The target is a PIN domain-containing protein from Archaea.

Target sequence: MLGSLRESPRRSRMKSTILKALLDSTYLLPTFGIEIEGLTDEEVARLREAKIKGKVKLYCSPLSWIEIIGKVCREMEHAKIELDEIIDNAVKSLLKSRFYEWIHPNSEAVKLAFKLRRLGHKDNIDNLLYATSIKEGIILLTMDEDLKRFLTRNNLKTENLLDHKDLLEELEHHR

Starting binder sequence: MTTEEKIEKFIKILEEIAKEYPELKKNVKIAINLFEFIMANNPEGYEYVLLAAKNYFRIRFKKMIKKLKQ

A model of the two together, with the target as the first chain:
Amino acid sequence: MLGSLRESPRRSRMKSTILKALLDSTYLLPTFGIEIEGLTDEEVARLREAKIKGKVKLYCSPLSWIEIIGKVCREMEHAKIELDEIIDNAVKSLLKSRFYEWIHPNSEAVKLAFKLRRLGHKDNIDNLLYATSIKEGIILLTMDEDLKRFLTRNNLKTENLLDHKDLLEELEHHR
Amino acid sequence: MTTEEKIEKFIKILEEIAKEYPELKKNVKIAINLFEFIMANNPEGYEYVLLAAKNYFRIRFKKMIKKLKQ
């Protein structure tokens, strides 16, 4: 019984398995050169190294473009930087690098997202990202504590919600 | 130009930046280590990581240099 080692045996079972993570839009913003509070340059580099070493597979949702466009345009308006080249570089990196796998919600994820909305969580992009991560059986990489509190309140799974510090810690234990 | 040649050229630029702005040496070291790792691991299909790095340094170094000057 794996539970005899710890109360949470899931990490022991994944010791030699490649980790899989769906990134929320916040974790895609560094590709545009945008600084993220709580995410250092070293941490970004370590995540990229882990992908290149084959220790993690990184997933994105096309739904994240909706948030990215707004966030990037607001940030670049403030910075007055040549936007066209920044956008071209980042779009090529995100879509053509083979660094990310782009996935869509399946029918079960869409149904779960409807349930989340009916339970009162109004951010439907987050609903679909969470639901996709659940139905694909992968980590959701996010710093969104409000989402975590909502899920907990409604007795929904939160164990696959990690931030970058949690994920990097997991990756070091797989060494 | 090959991906390796593009990365080597970019590394030389980063080294010049670190000499001129010692406060950025840590950020430059992080970037160089990543590019050396990419080169060592057959960077085919990873050349677009360089594009993300260009955005990163264009925006972040510009902001950092601005703060260092006043």

Every structure and every change in binding described here is computed, not measured.

Does mutating the binder's phenylalanine 37 to tyrosine and asparagine 55 to tyrosine improve on the starting design? Phe37 rests against the target's Glu49, Ile52 and Lys53. Asn55 touches target Phe32 and hydrogen-bonds to Asn89 and the backbones of Thr31 and Ile86.

No, this candidate is predicted to do far worse, with no reliable bound structure. A large ring may not fit at position 55, though either mutation could be responsible.

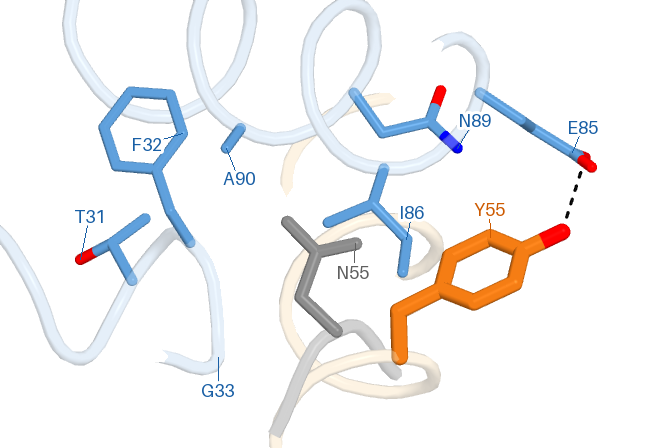
Asparagine 55 to tyrosine near target Thr31, Ile86 and Asn89, with the old side chain gray, the new one orange and target residues blue. Throughout, dashed lines are the polar contacts of just the one model drawn; the description keeps to bonds found in a majority of the models.

Imagine changing asparagine 33 to aspartate and phenylalanine 35 to leucine, two binder residues with no lasting target contact. How would affinity compare?

Predicted affinity is roughly unchanged. Neither replacement engages the target, which probably explains it. The starting design remains the running best.

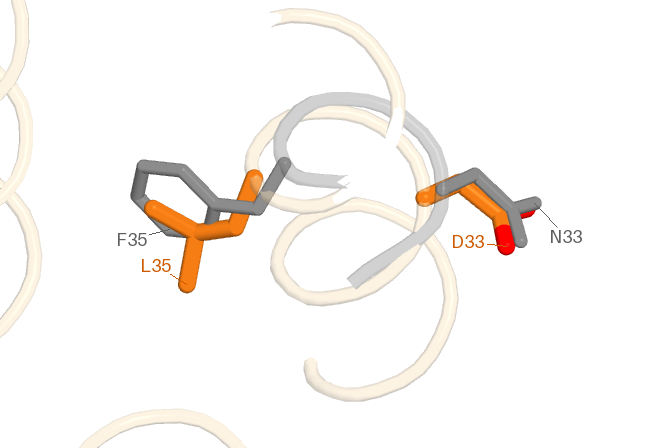
Asparagine 33 to aspartate and phenylalanine 35 to leucine, with no target residue close enough to draw.

Is binding lower or higher after mutating isoleucine 38 to tyrosine and leucine 51 to tyrosine? Ile38 touches the target's Ile52, while Leu51 lies against its Asn89 and Lys92.

Lower, by prediction, and the binder's placement becomes uncertain. Bulky rings may crowd sites that suit compact, branched side chains, but the two effects can't be separated.

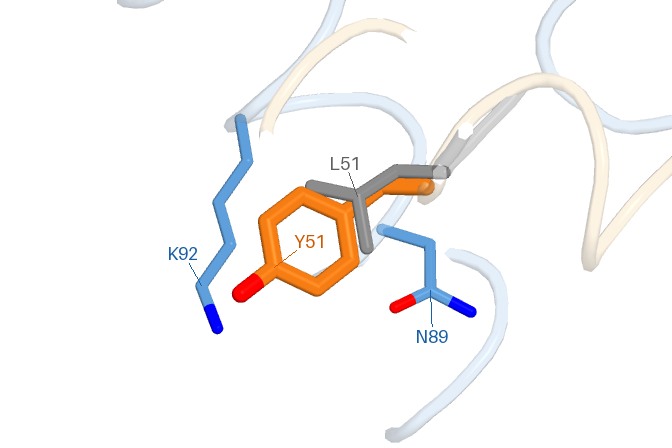
Leucine 51 to tyrosine beside target Asn89 and Lys92.

Is it fair to say that isoleucine 38 to methionine alone, at that same contact with target Ile52, beats the running best?

No, it is predicted to underperform, again without a trustworthy pose. Methionine is hydrophobic too, but longer and more flexible, so shape seems to matter here.

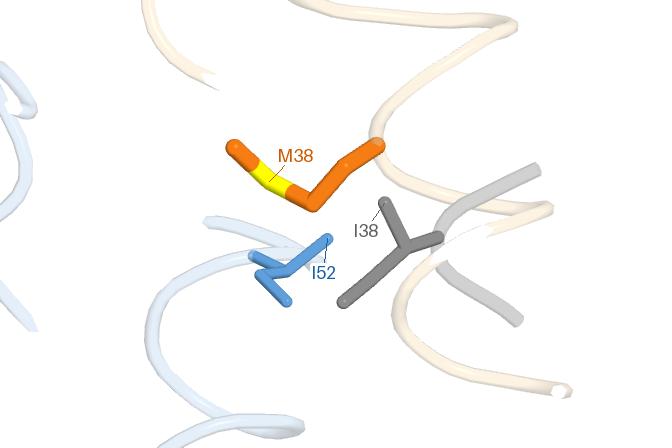
Isoleucine 38 to methionine next to target Ile52.

Suppose we change asparagine 55 to alanine and phenylalanine 61 to isoleucine. Asn55 makes those hydrogen bonds to target Thr31, Ile86 and Asn89, while Phe61 has no steady partner on the target. What happens to affinity?

Predicted affinity is much higher, and this becomes the running best. Ala55 simply touches target Ile86, and Ile61 stays out of the interface. The binder's Leu34 gains target Ala45, and its Tyr56 gains Pro30 and Gly33, while Tyr48 and Leu51 lose some contacts. The binder may be settling into a better position, though neither mutation can take the credit alone.

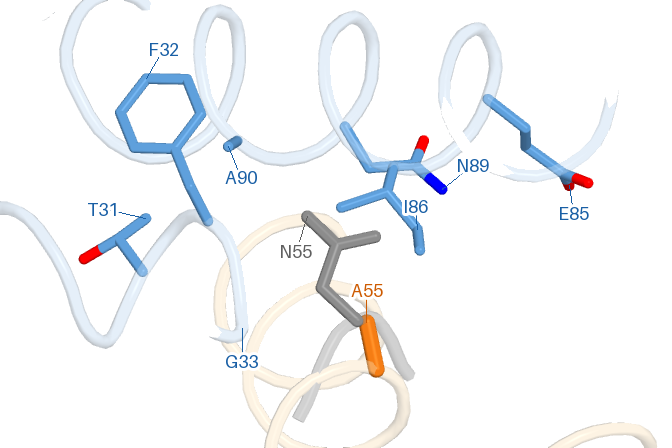
Asparagine 55 to alanine near target Thr31, Ile86 and Asn89.

Does binding fall or rise with phenylalanine 37 to glutamate, replacing the ring that lies across target Glu49, Ile52 and Lys53?

It is predicted to fall sharply, and no convincing complex forms. Glutamate could in principle pair with Lys53, but it probably gives up the hydrophobic cover over Ile52 and is repelled by Glu49.

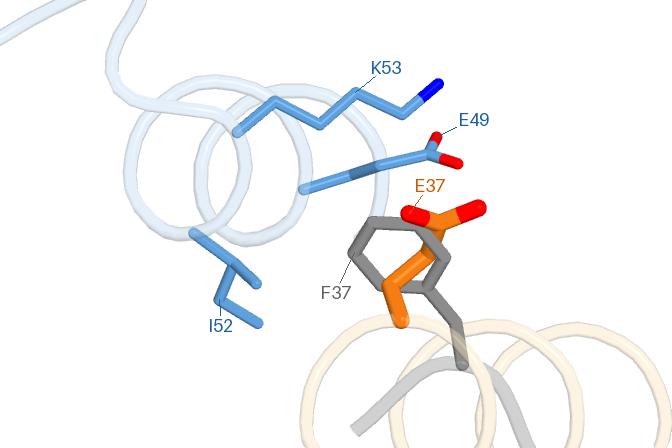
Phenylalanine 37 to glutamate beside target Glu49, Ile52 and Lys53.

Would a candidate with asparagine 27 to tyrosine and leucine 34 to valine outperform the running best? Asn27 hydrogen-bonds to the target's Asp41, and Leu34 sits against its Ala45 and Arg48.

No, it is predicted to be far weaker, with no dependable pose. Tyrosine may be too long to keep the hydrogen bond, or valine, which also suits helices less well, too short to fill leucine's place.

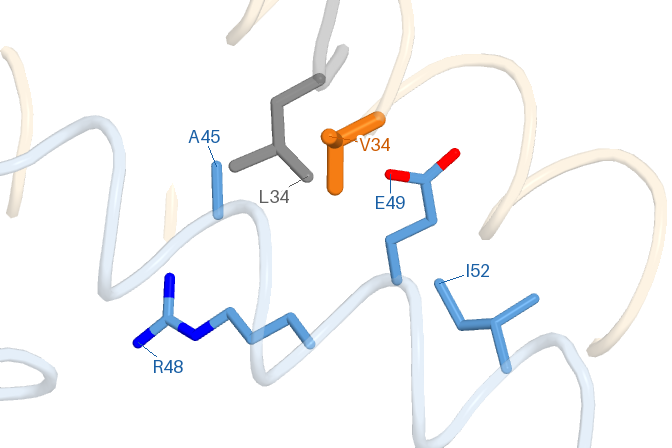
Leucine 34 to valine near target Ala45 and Arg48.

Picture a binder that differs from the running best only by alanine 53 to aspartate, at a position with no regular target contact. How would its affinity compare?

Its predicted affinity is higher, making it the running best. Asp53 forms a salt bridge with the target's Arg48, and the binder's Ile30 picks up target Asp41. The likely benefit is a new charge pair that sacrifices no existing contact.

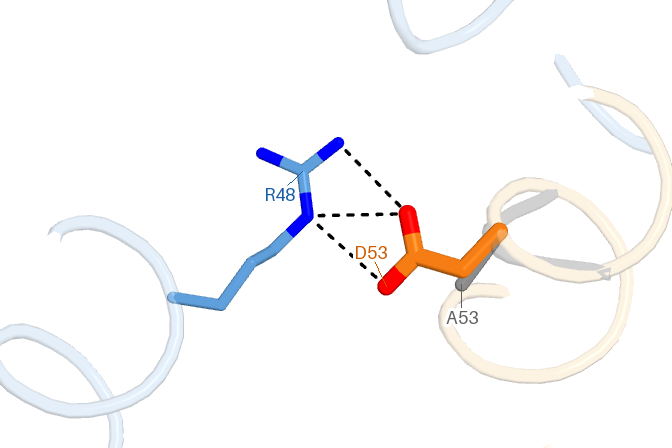
Alanine 53 to aspartate beside target Arg48.

Is binding weaker or stronger when phenylalanine 37 to glutamate is combined with asparagine 41 to glutamine? The binder's Asn41 touches target Ile52, as Phe37 does along with Glu49 and Lys53.

Much weaker, in the prediction, with no well-defined pose. Glu37 was damaging by itself, so this says little about Gln41.

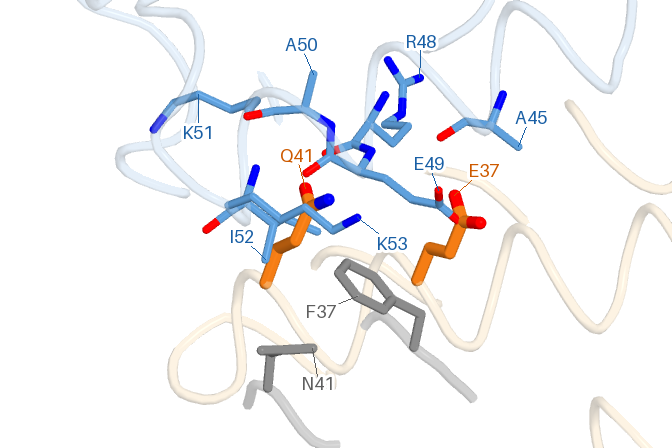
Phenylalanine 37 to glutamate and asparagine 41 to glutamine, laid onto the earlier design's pose near target Glu49, Ile52 and Lys53.

Can we say that tyrosine 46 to phenylalanine plus tyrosine 56 to asparagine beats the running best? Tyr46 contacts the target's Ile52 and Phe99. Tyr56 covers its Pro30, Gly33 and Val44 and hydrogen-bonds to Asp41.

We can't, as predicted binding is far worse. Phe46 keeps both partners. Asn56 hydrogen-bonds to the target backbone at Pro30, Thr31 and Gly33 but loses Val44 and Asp41, and the binder's Asn27 also lets go of Asp41. That points toward position 56, without isolating it: new hydrogen bonds may not make up for a well-seated ring.

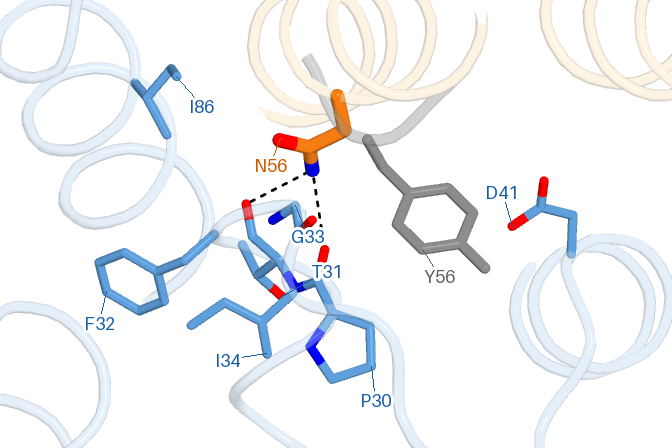
Tyrosine 56 to asparagine among target Pro30, Thr31, Gly33 and Asp41.

Imagine instead only tyrosine 46 to tryptophan, enlarging the ring that meets target Ile52 and Phe99. Where does affinity land?

Predicted affinity is lower. Trp46 keeps the same partners, and the binder's Ile30 slips off target Asp41. The extra bulk might nudge the binder, but the contacts offer no clear explanation.

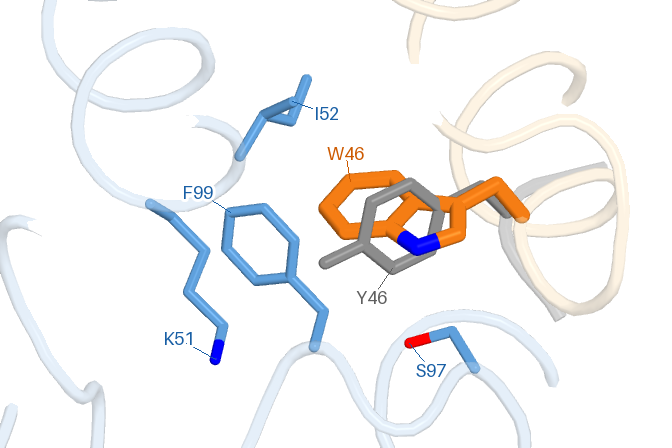
Tyrosine 46 to tryptophan near target Ile52 and Phe99.

Now that the binder carries Asp53, is binding lower or higher after phenylalanine 37 to glutamate alone? The ring still spans target Glu49, Ile52 and Lys53.

Far lower, by prediction, and the pose is again unresolved. The added salt bridge apparently can't compensate for putting a charge on this patch.

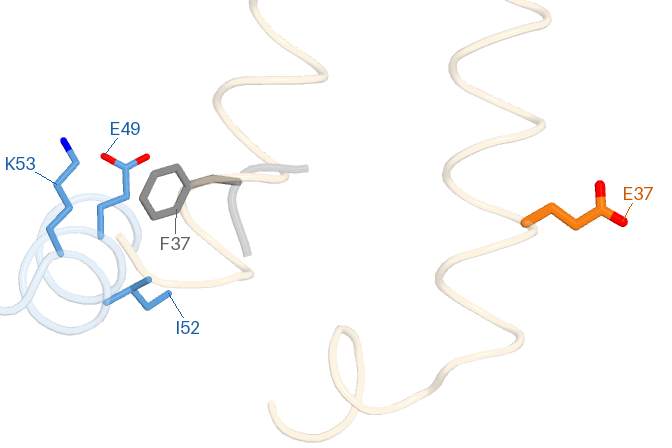
Phenylalanine 37 to glutamate, laid onto the earlier design's pose beside target Glu49, Ile52 and Lys53.

Does a candidate with proline 43 to lysine and alanine 55 back to asparagine outperform the running best? Pro43 sits in a binder loop with no stable target contact, and Ala55 now only grazes target Gly33 and Ile86.

Yes, it is predicted to bind better and becomes the running best. Asn55 leans on target Ile86 without regaining its original hydrogen bonds, Lys43 finds no partner, and Ile30 loses target Asp41. A snugger fit at 55 or a changed loop could be the cause. Either way, alanine is not needed to keep the earlier gain.

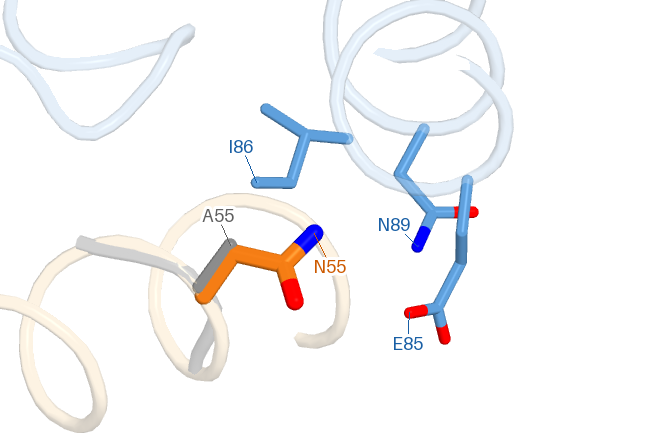
Alanine 55 to asparagine near target Glu85, Ile86 and Asn89.

Suppose the only change is glutamate 20 to lysine, in the binder's first helix, where it has no sustained target contact. How would affinity compare?

Predicted affinity is comparable, and the running best stands. Lys20 doesn't engage the target either, so the reversed charge is probably too far away to matter.

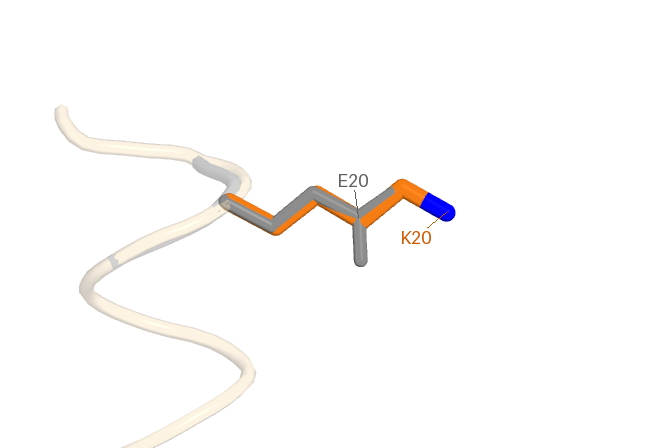
Glutamate 20 to lysine, with no target residue close enough to draw.

Does binding go down or up with phenylalanine 57 to arginine? The binder's Phe57 rests against the target's Asp41.

It is predicted to go far down, leaving no credible pose. Arginine looks like a natural partner for aspartate, but the ring may also brace the binder's helices, and the binder's Arg60 already pairs with Asp41.

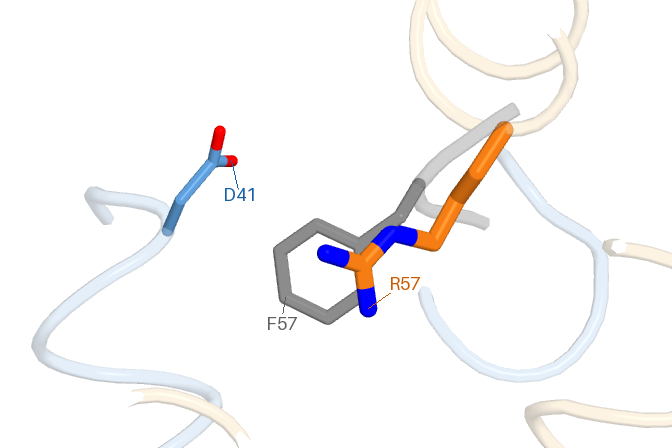
Phenylalanine 57 to arginine, laid onto the earlier design's pose beside target Asp41.

The best design overall carries Lys43, Asp53 and Ile61, with position 55 back to asparagine. It is predicted to bind far better than the start, with a confidently modelled interface.

Final binder sequence: MTTEEKIEKFIKILEEIAKEYPELKKNVKIAINLFEFIMANNKEGYEYVLLADKNYFRIRIKKMIKKLKQ

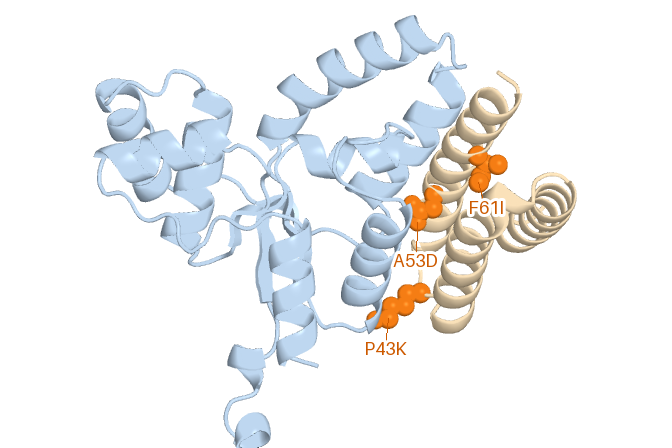
The final complex, with the target pale blue, the binder pale orange and side chains that differ from the start as orange spheres.

The predictions favor a binder whose second and third helices cover the target's hydrophobic spots with closely fitting side chains. Around target Ile52, that means Phe37, branched Ile38 and Tyr46, which also reaches Phe99, with Leu34 nearby on Ala45 and Arg48. Tyr56 supplies both a ring for target Pro30, Gly33 and Val44 and a hydrogen bond to Asp41, where Asn27 and Phe57 also gather. Position 55, facing target Ile86, accepts alanine or asparagine.

Charges are favored where they add a partner without displacing a ring, as binder Asp53 does with target Arg48. The binder's Arg60 likewise pairs with target Glu35 and Asp41, and Lys63 with Glu35, though neither was varied. The predictions argue against charging Phe37 or Phe57, lengthening Ile38 or enlarging Tyr46 and, less conclusively, against shrinking Leu34 or Tyr56 or adding tyrosines at 27, 37, 51 or 55.